The target is a DUF4878 domain-containing protein from Campylobacter, possibly a single domain of the full protein. The binder is a nanobody of 118 residues, numbered sequentially along its chain rather than by an antibody scheme.

Target sequence: MKFTRLLLIAILTFFITCGQESAEDVALNAIKALISGNDKKLSEYFALDEVTKSQGEQSAIKSKLKETSQELQEKIAKNGGLKDILVLNSTDEDDGIVVEINMLFNNQNSEKSQVKLEKIDGRWAVSF

Starting nanobody: QVQLQESGGGLVQAGGSLRLSCAASAALSSFLYMGWYRQAPGKERAAAAAALGGVSWSAADSVKGRFTISRDNAKNTVYLQMNSLKPEDTAVYYCAAQLLSDPDVDYWGQGTQVTVSS

A model of the two together, with the target as the first chain:
Amino acid sequence: MKFTRLLLIAILTFFITCGQESAEDVALNAIKALISGNDKKLSEYFALDEVTKSQGEQSAIKSKLKETSQELQEKIAKNGGLKDILVLNSTDEDDGIVVEINMLFNNQNSEKSQVKLEKIDGRWAVSF
Amino acid sequence: QVQLQESGGGLVQAGGSLRLSCAASAALSSFLYMGWYRQAPGKERAAAAAALGGVSWSAADSVKGRFTISRDNAKNTVYLQMNSLKPEDTAVYYCAAQLLSDPDVDYWGQGTQVTVSS
Repeated sequence: MKFTRLLLIAILTFFITCGQESAEDVALNAIKALISGNDKKLSEYFALDEVTKSQGEQSAIKSKLKETSQELQEKIAKNGGLKDILVLNSTDEDDGIVVEINMLFNNQNSEKSQVKLEKIDGRWAVSF
Repeated sequence: QVQLQESGGGLVQAGGSLRLSCAASAALSSFLYMGWYRQAPGKERAAAAAALGGVSWSAADSVKGRFTISRDNAKNTVYLQMNSLKPEDTAVYYCAAQLLSDPDVDYWGQGTQVTVSS
């Protein structure tokens, strides 16, 4: 029983820690979700399933994310495609973390973005 | 009804920096989208920088990361930091926003003039 209990604790701890993305990974994946327009990923990383927002507010955010995704896809195409996307740094703030991301395009232009993240129910998500 | 008021415009030498402020009459958490737009003489109004909730970016290729949008929630104020200014940045700069509760209505400030001399 002693070995079995240690194994169960280790398995539970492993699943908990492996299921949490860092603030930097969430920020990067939020921008990737915008680039792809993947509705499921957008809902996940932008915390669109938060119960405290009204249906009207959730609908407004979804519509604006879709519009922003289309504009970003057009900018990427205008610049010859996306070459790379990198986390540049992160900075702790009182109520979260700010992550700076650089998008490098194939025509050698670039765009910097900042993503402010808050912890919601134990995970990082883009704040609203 | 939301009011936006820009300040911080003026005359600056090429290569210099300027910070614009946009004071909002509502908490910044109530906004879906906030952005800085500019209109040069004889040109259409174009985005300069934008924030969608906690995501912000430079919105025009011509600014190439020289412009950074930021905010101070305690002051209900959004900033545009403009660095390495060029004469082609000369324009009237406008703050604009959309509320979460009424995203079909655009709120605009009155604009502030930025003039960059060579």

The site on the target combines a helical face, including E57, A60, I61, K64, L65 and T68, with a strand running from E111 to K116. Nearby lie F46 and the terminal residues S127 and F128. Nothing here was measured: all structures and binding effects are computational predictions. Each mutant is built on and compared with the template, the best design so far.

The first mutant carries G54A and W57T in CDR2. In the template, the backbone of G54 hydrogen bonds to the backbone of target K116 and S127, and W57 rests on target T68. With these replacements, the binder is expected to bind far less tightly. No reliable pose emerges. A methyl group may crowd the close backbone pairing, or threonine may be too small to replace the indole; the pair cannot tell us which.

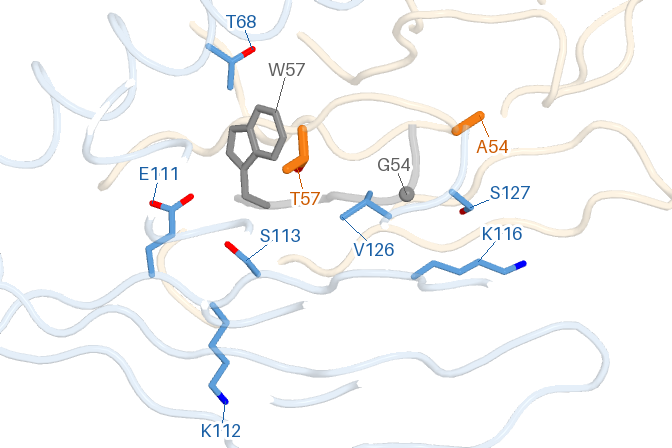
G54A and W57T laid onto the template's pose near target T68, K116 and S127, with old side chains gray, new ones orange and target residues blue. These views use one predicted model apiece and draw its polar contacts as dashes; some don't hold up in repeat predictions, and the text doesn't count them.

Next come L32Y and Y33E in CDR1. L32 sits against target A60, I61 and K64, and Y33 also leans on K64. The predicted verdict is greatly reduced binding, and the nanobody cannot be placed with confidence. Glutamate beside a lysine sounds attractive, but it gives up an aromatic surface, while tyrosine may be too bulky for the leucine's place.

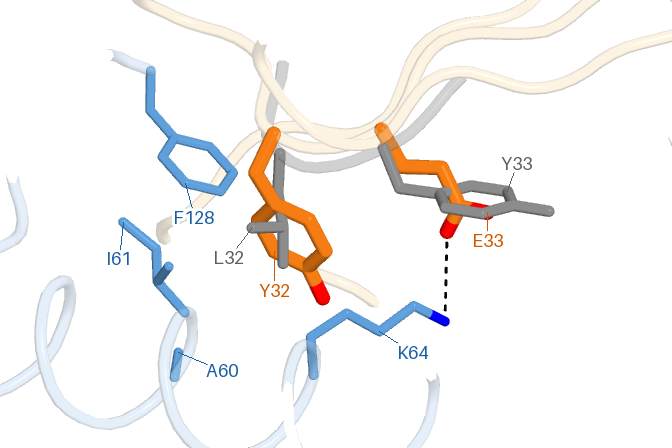
L32Y and Y33E with target A60, I61, K64 and F128.

The third mutant combines V55A, S58G and P103G. V55 touches target F46 and V115, S58 makes backbone hydrogen bonds to target K75 and E111, and P103 in CDR3 meets target A60. One would expect this variant to bind much more weakly than the template. Its pose is uncertain. All three side chains shrink, and two new glycines probably loosen the loops.

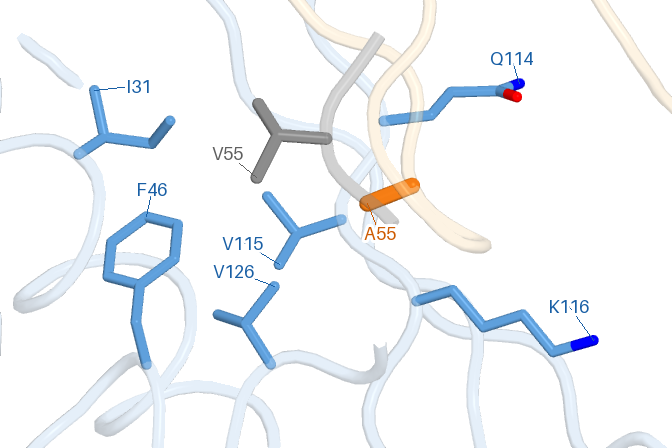
V55A laid onto the template's pose near target I31, F46 and V115.

L32Y, G54S and P103E together alter the leucine on the target's helix, the glycine paired with its backbone and the proline on its A60. Predicted binding deteriorates sharply, again without a dependable pose. Crowding at 32 or 54, or a charge facing a small nonpolar residue at 103, could each be responsible.

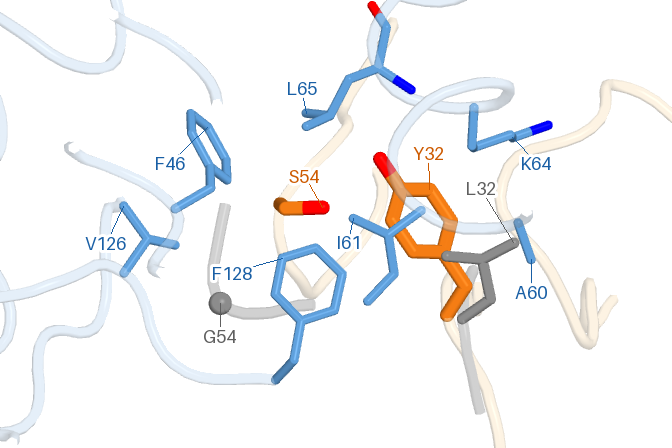
L32Y and G54S laid onto the template's pose near target A60, I61, K64 and F128.

Q98T changes a single CDR3 residue, a glutamine that hydrogen bonds to target K64. Computed affinity, with the template as reference, decreases greatly. Threonine only grazes the lysine. Binder L32 loses target A60 and binder L52 loses target F128, although binder L100 picks up F128. The shorter side chain probably cannot reach far enough to make the bond.

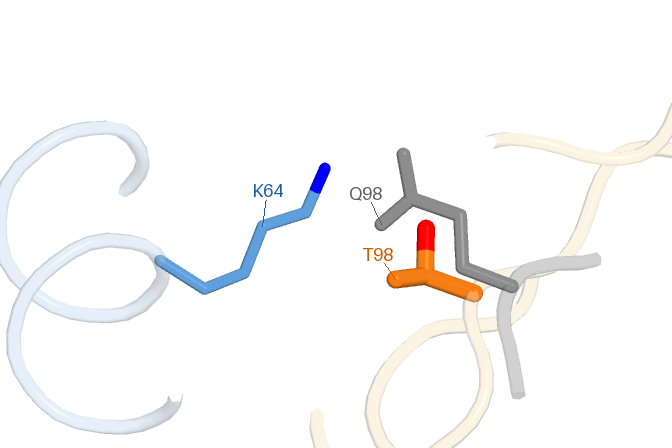
Q98T with target K64.

L52V shortens a CDR2 leucine that lies against target K64, L65, T68 and F128. This replacement is expected to improve binding, and it enters the template. Valine keeps only the contact with K64, and the salt bridge from binder D61 to target K78 disappears. These losses do not explain the gain, though a compact, branched side chain may let the loop sit more comfortably.

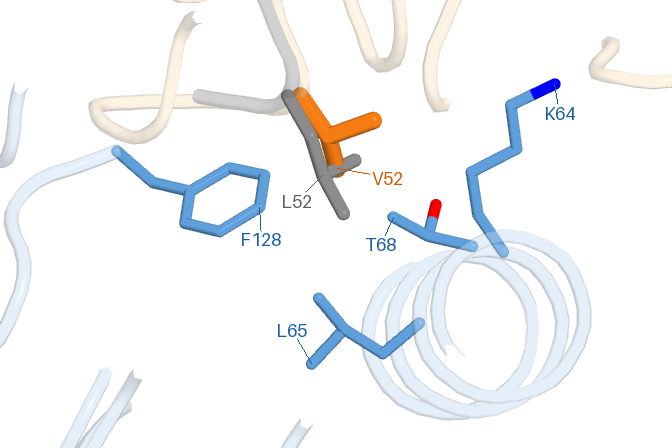
L52V with target K64, L65, T68 and F128.

S30R and F31I replace two CDR1 residues that have no steady contact with the target. With this pair, the binder is expected to bind more tightly, and both are carried forward. R30 still finds no lasting partner and binder I31 just brushes target F128, but framework residue N73 gains a hydrogen bond to target D95. The benefit may be indirect, through loop shape, and cannot be assigned to either replacement.

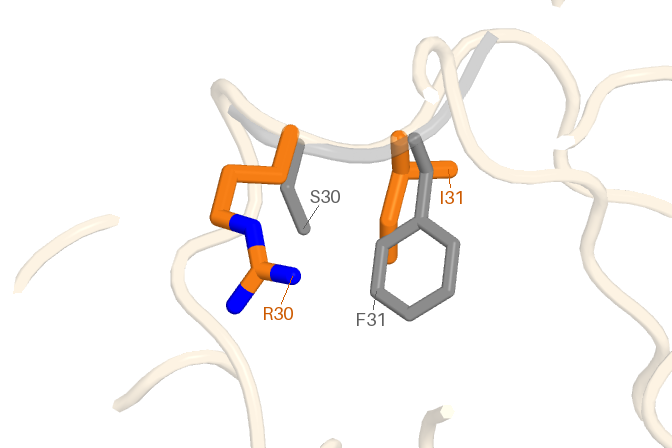
S30R and F31I, with no target residue close enough to be drawn.

S58A removes the hydroxyl from a serine that now only skims target K75, E111 and K112. The computed verdict is essentially unchanged binding, so the template keeps serine. Alanine makes a backbone hydrogen bond to K75, which suggests that the hydroxyl is dispensable.

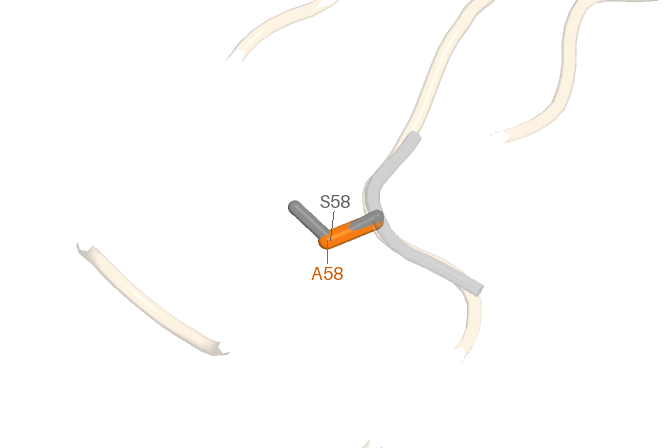
S58A, with no target residue close enough to be drawn.

V52A trims the valine, which in the current template touches target K64 and F128. One would expect this variant to bind the target far more weakly. Alanine makes only glancing contact with target K64, T68 and F128, and a new backbone hydrogen bond from binder S58 to target E111 does not compensate. Position 52 seems to have a preferred size: leucine is a little too much, and alanine much too little.

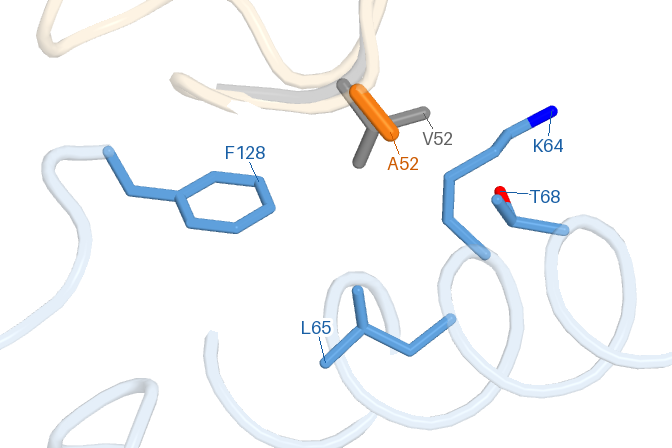
V52A with target K64, L65, T68 and F128.

Q98D puts an acid in place of the glutamine that hydrogen bonds to target K64. Modelled binding deteriorates. Aspartate does form a salt bridge with K64, and binder V52 gains target L65, but binder P103 leaves target A60. Like threonine, aspartate is shorter than glutamine, so reach may matter more here than charge. A salt bridge also has to repay the cost of stripping water from two charged groups.

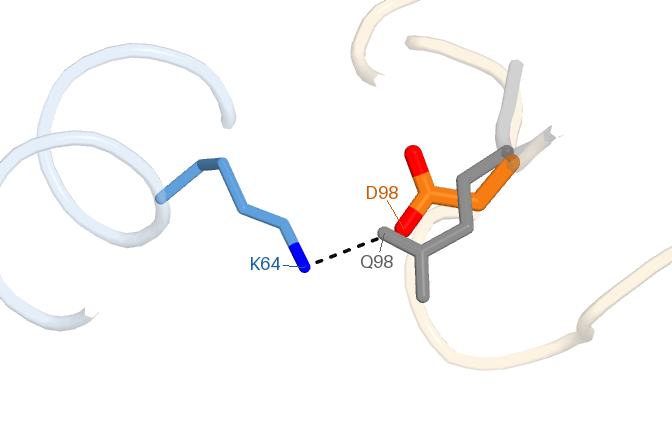
Q98D with target K64.

Another mutant joins L32Q, G54W and P103I. The original residues supply nonpolar contact with target A60, I61 and K64 and backbone bonds to target K116 and S127. Predicted affinity decreases steeply, and no convincing pose is found. Tryptophan is hard to accommodate where two backbones meet, but the polar glutamine or the loss of proline's rigidity could also be at fault.

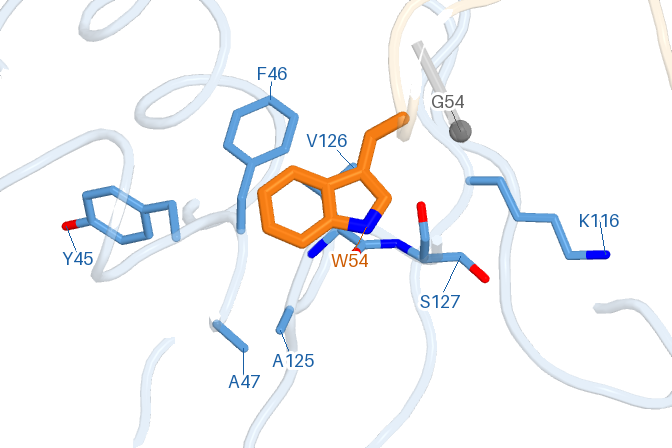
G54W laid onto the template's pose near target F46, K116, V126 and S127.

I31V and G53N alter two lightly engaged binder residues: I31 brushes target F128, and G53 brushes target S127 and F128. The pair is expected to weaken binding. V31 remains marginal, while N53 presses against target F46 and F128 and hydrogen bonds to the F128 backbone. Binder V55, S58 and L100 gain contacts too, so the contacts do not account for the result. Perhaps the loop needs glycine's conformational freedom.

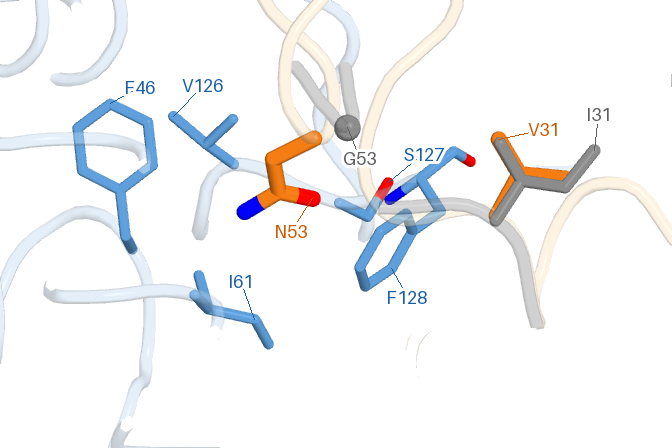
G53N and I31V with target F46, I61, S127 and F128.

V55M lengthens the side chain that meets target F46 and V115. With V55M, the binder is expected to bind about as tightly, and valine stays. Methionine keeps F46 and trades V115 for target I31 and V126. Binder L100 gains target F128, while binder N73 loses its bond to target D95. This nonpolar patch appears to have room for a larger residue.

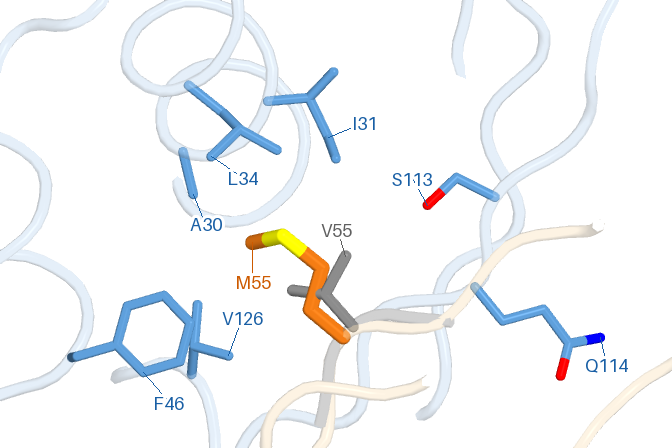
V55M with target I31, L34, F46 and V126.

G53L and S56D both fall in CDR2. G53 lies lightly against the target's last two residues, while S56 makes backbone hydrogen bonds with target S113 and Q114. The predicted verdict is reduced binding. L53 reaches target F46, I61 and L65, and binder L28, I31 and A51 close on target F128. However, D56 keeps only the Q114 bond, and binder G54 loses its bond to target S127. The added packing may come at the expense of backbone pairing.

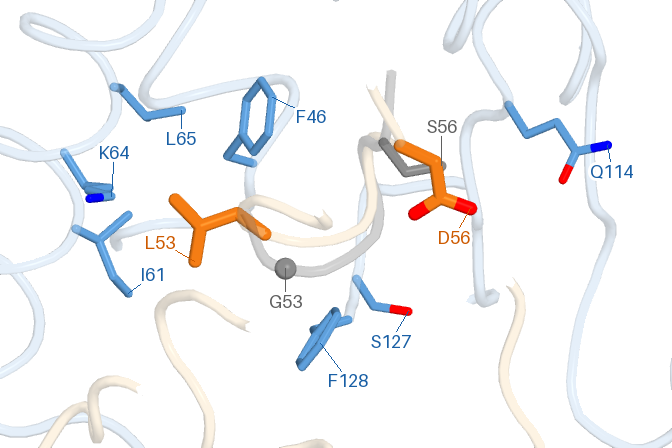
G53L and S56D with target F46, I61, L65, Q114 and S127.

L32I and Y33N return to the CDR1 pair, where leucine touches target A60, I61 and K64 and tyrosine touches K64. One would expect this variant to bind much more weakly than the template. Isoleucine retains all three partners, whereas asparagine hardly reaches K64. Losing the ring against the lysine's long hydrocarbon chain is the likelier cause, although neither replacement is tested alone.

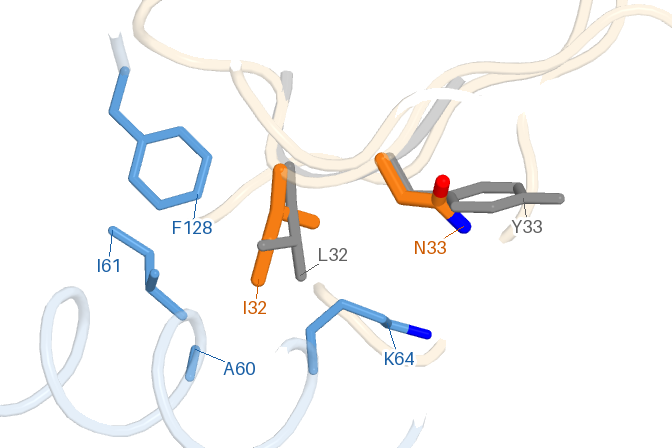
L32I and Y33N with target A60, I61 and K64.

S56T and S58Y enlarge two serines, the first bonded to target S113 and Q114, the second skimming target K75, E111 and K112. Computed binding deteriorates. T56 keeps its bonds and adds one to the Q114 backbone, Y58 lies on K112, and binder W57 gains target L34. Binder N73 loses its bond to target D95, but V55M tolerates that same loss, so the contacts offer no clear explanation.

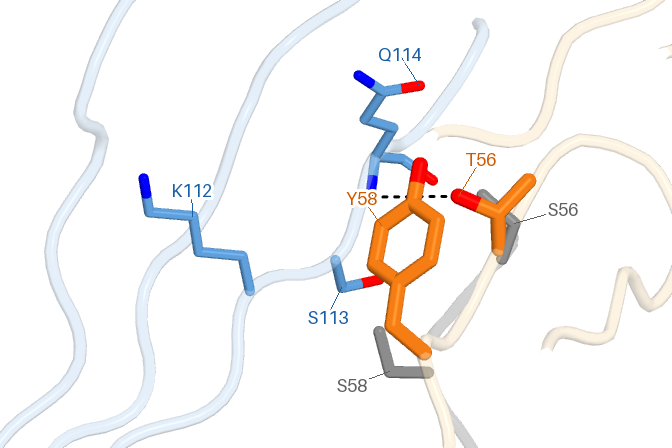
S56T and S58Y with target K112, S113 and Q114.

V55Y, L100R and D102S span CDR2 and CDR3. V55 touches target F46 and V115, L100 touches target K53, E57 and I61, and D102 has no steady partner. Predicted affinity increases relative to the template, and all three are kept. Y55 spreads across target I31, L34, F46, T68 and S113. R100 still lies on target E57 and I61 and adds a salt bridge with E57, while S102 remains free. The ring plausibly fills the patch better, and arginine offers both a nonpolar stem and a complementary charge, but their shares cannot be separated.

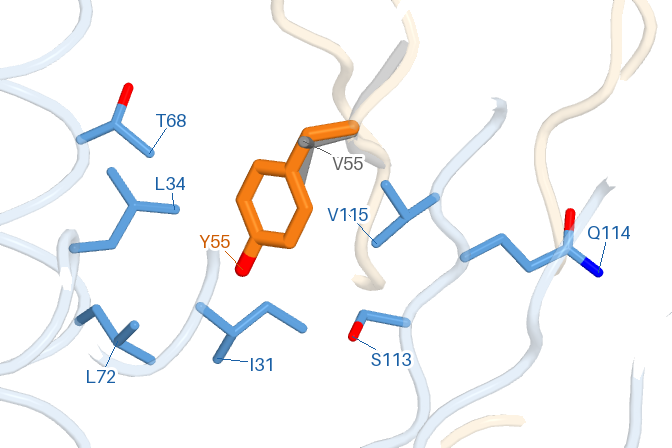
V55Y with target I31, L34, T68 and S113.

This mutant is the best design overall. It carries S30R, F31I, L52V, V55Y, L100R and D102S, has a confidently modelled interface, and is predicted to bind far better than the starting nanobody.

Final nanobody: QVQLQESGGGLVQAGGSLRLSCAASAALSRILYMGWYRQAPGKERAAAAAAVGGYSWSAADSVKGRFTISRDNAKNTVYLQMNSLKPEDTAVYYCAAQLRSSPDVDYWGQGTQVTVSS

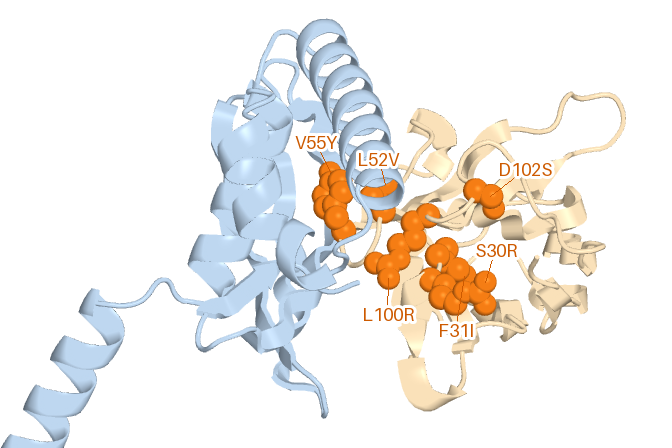
The final complex, with the target pale blue, the binder pale orange and side chains that differ from the start as orange spheres.

The predictions favor a binder that grips the target's helix while pairing its CDR2 backbone with the neighboring strand. Around target K64, they favor glutamine at binder position 98 and valine at 52, alongside leucine at 32 and tyrosine at 33. Along the strand, they favor glycines at 53 and 54 and small residues at 56 and 58. The best design also places a large aromatic at 55 by target F46, arginine at 100 by target E57, and tryptophan at 57 and proline at 103 on target T68 and A60. Only positions 52, 55, 58 and 98 are changed singly, so the other preferences are less certain. The predictions argue against shortening 98, trimming 52 to alanine, removing the ring at 33 or adding side chains at the two glycines, and against assuming that more contacts mean a better design.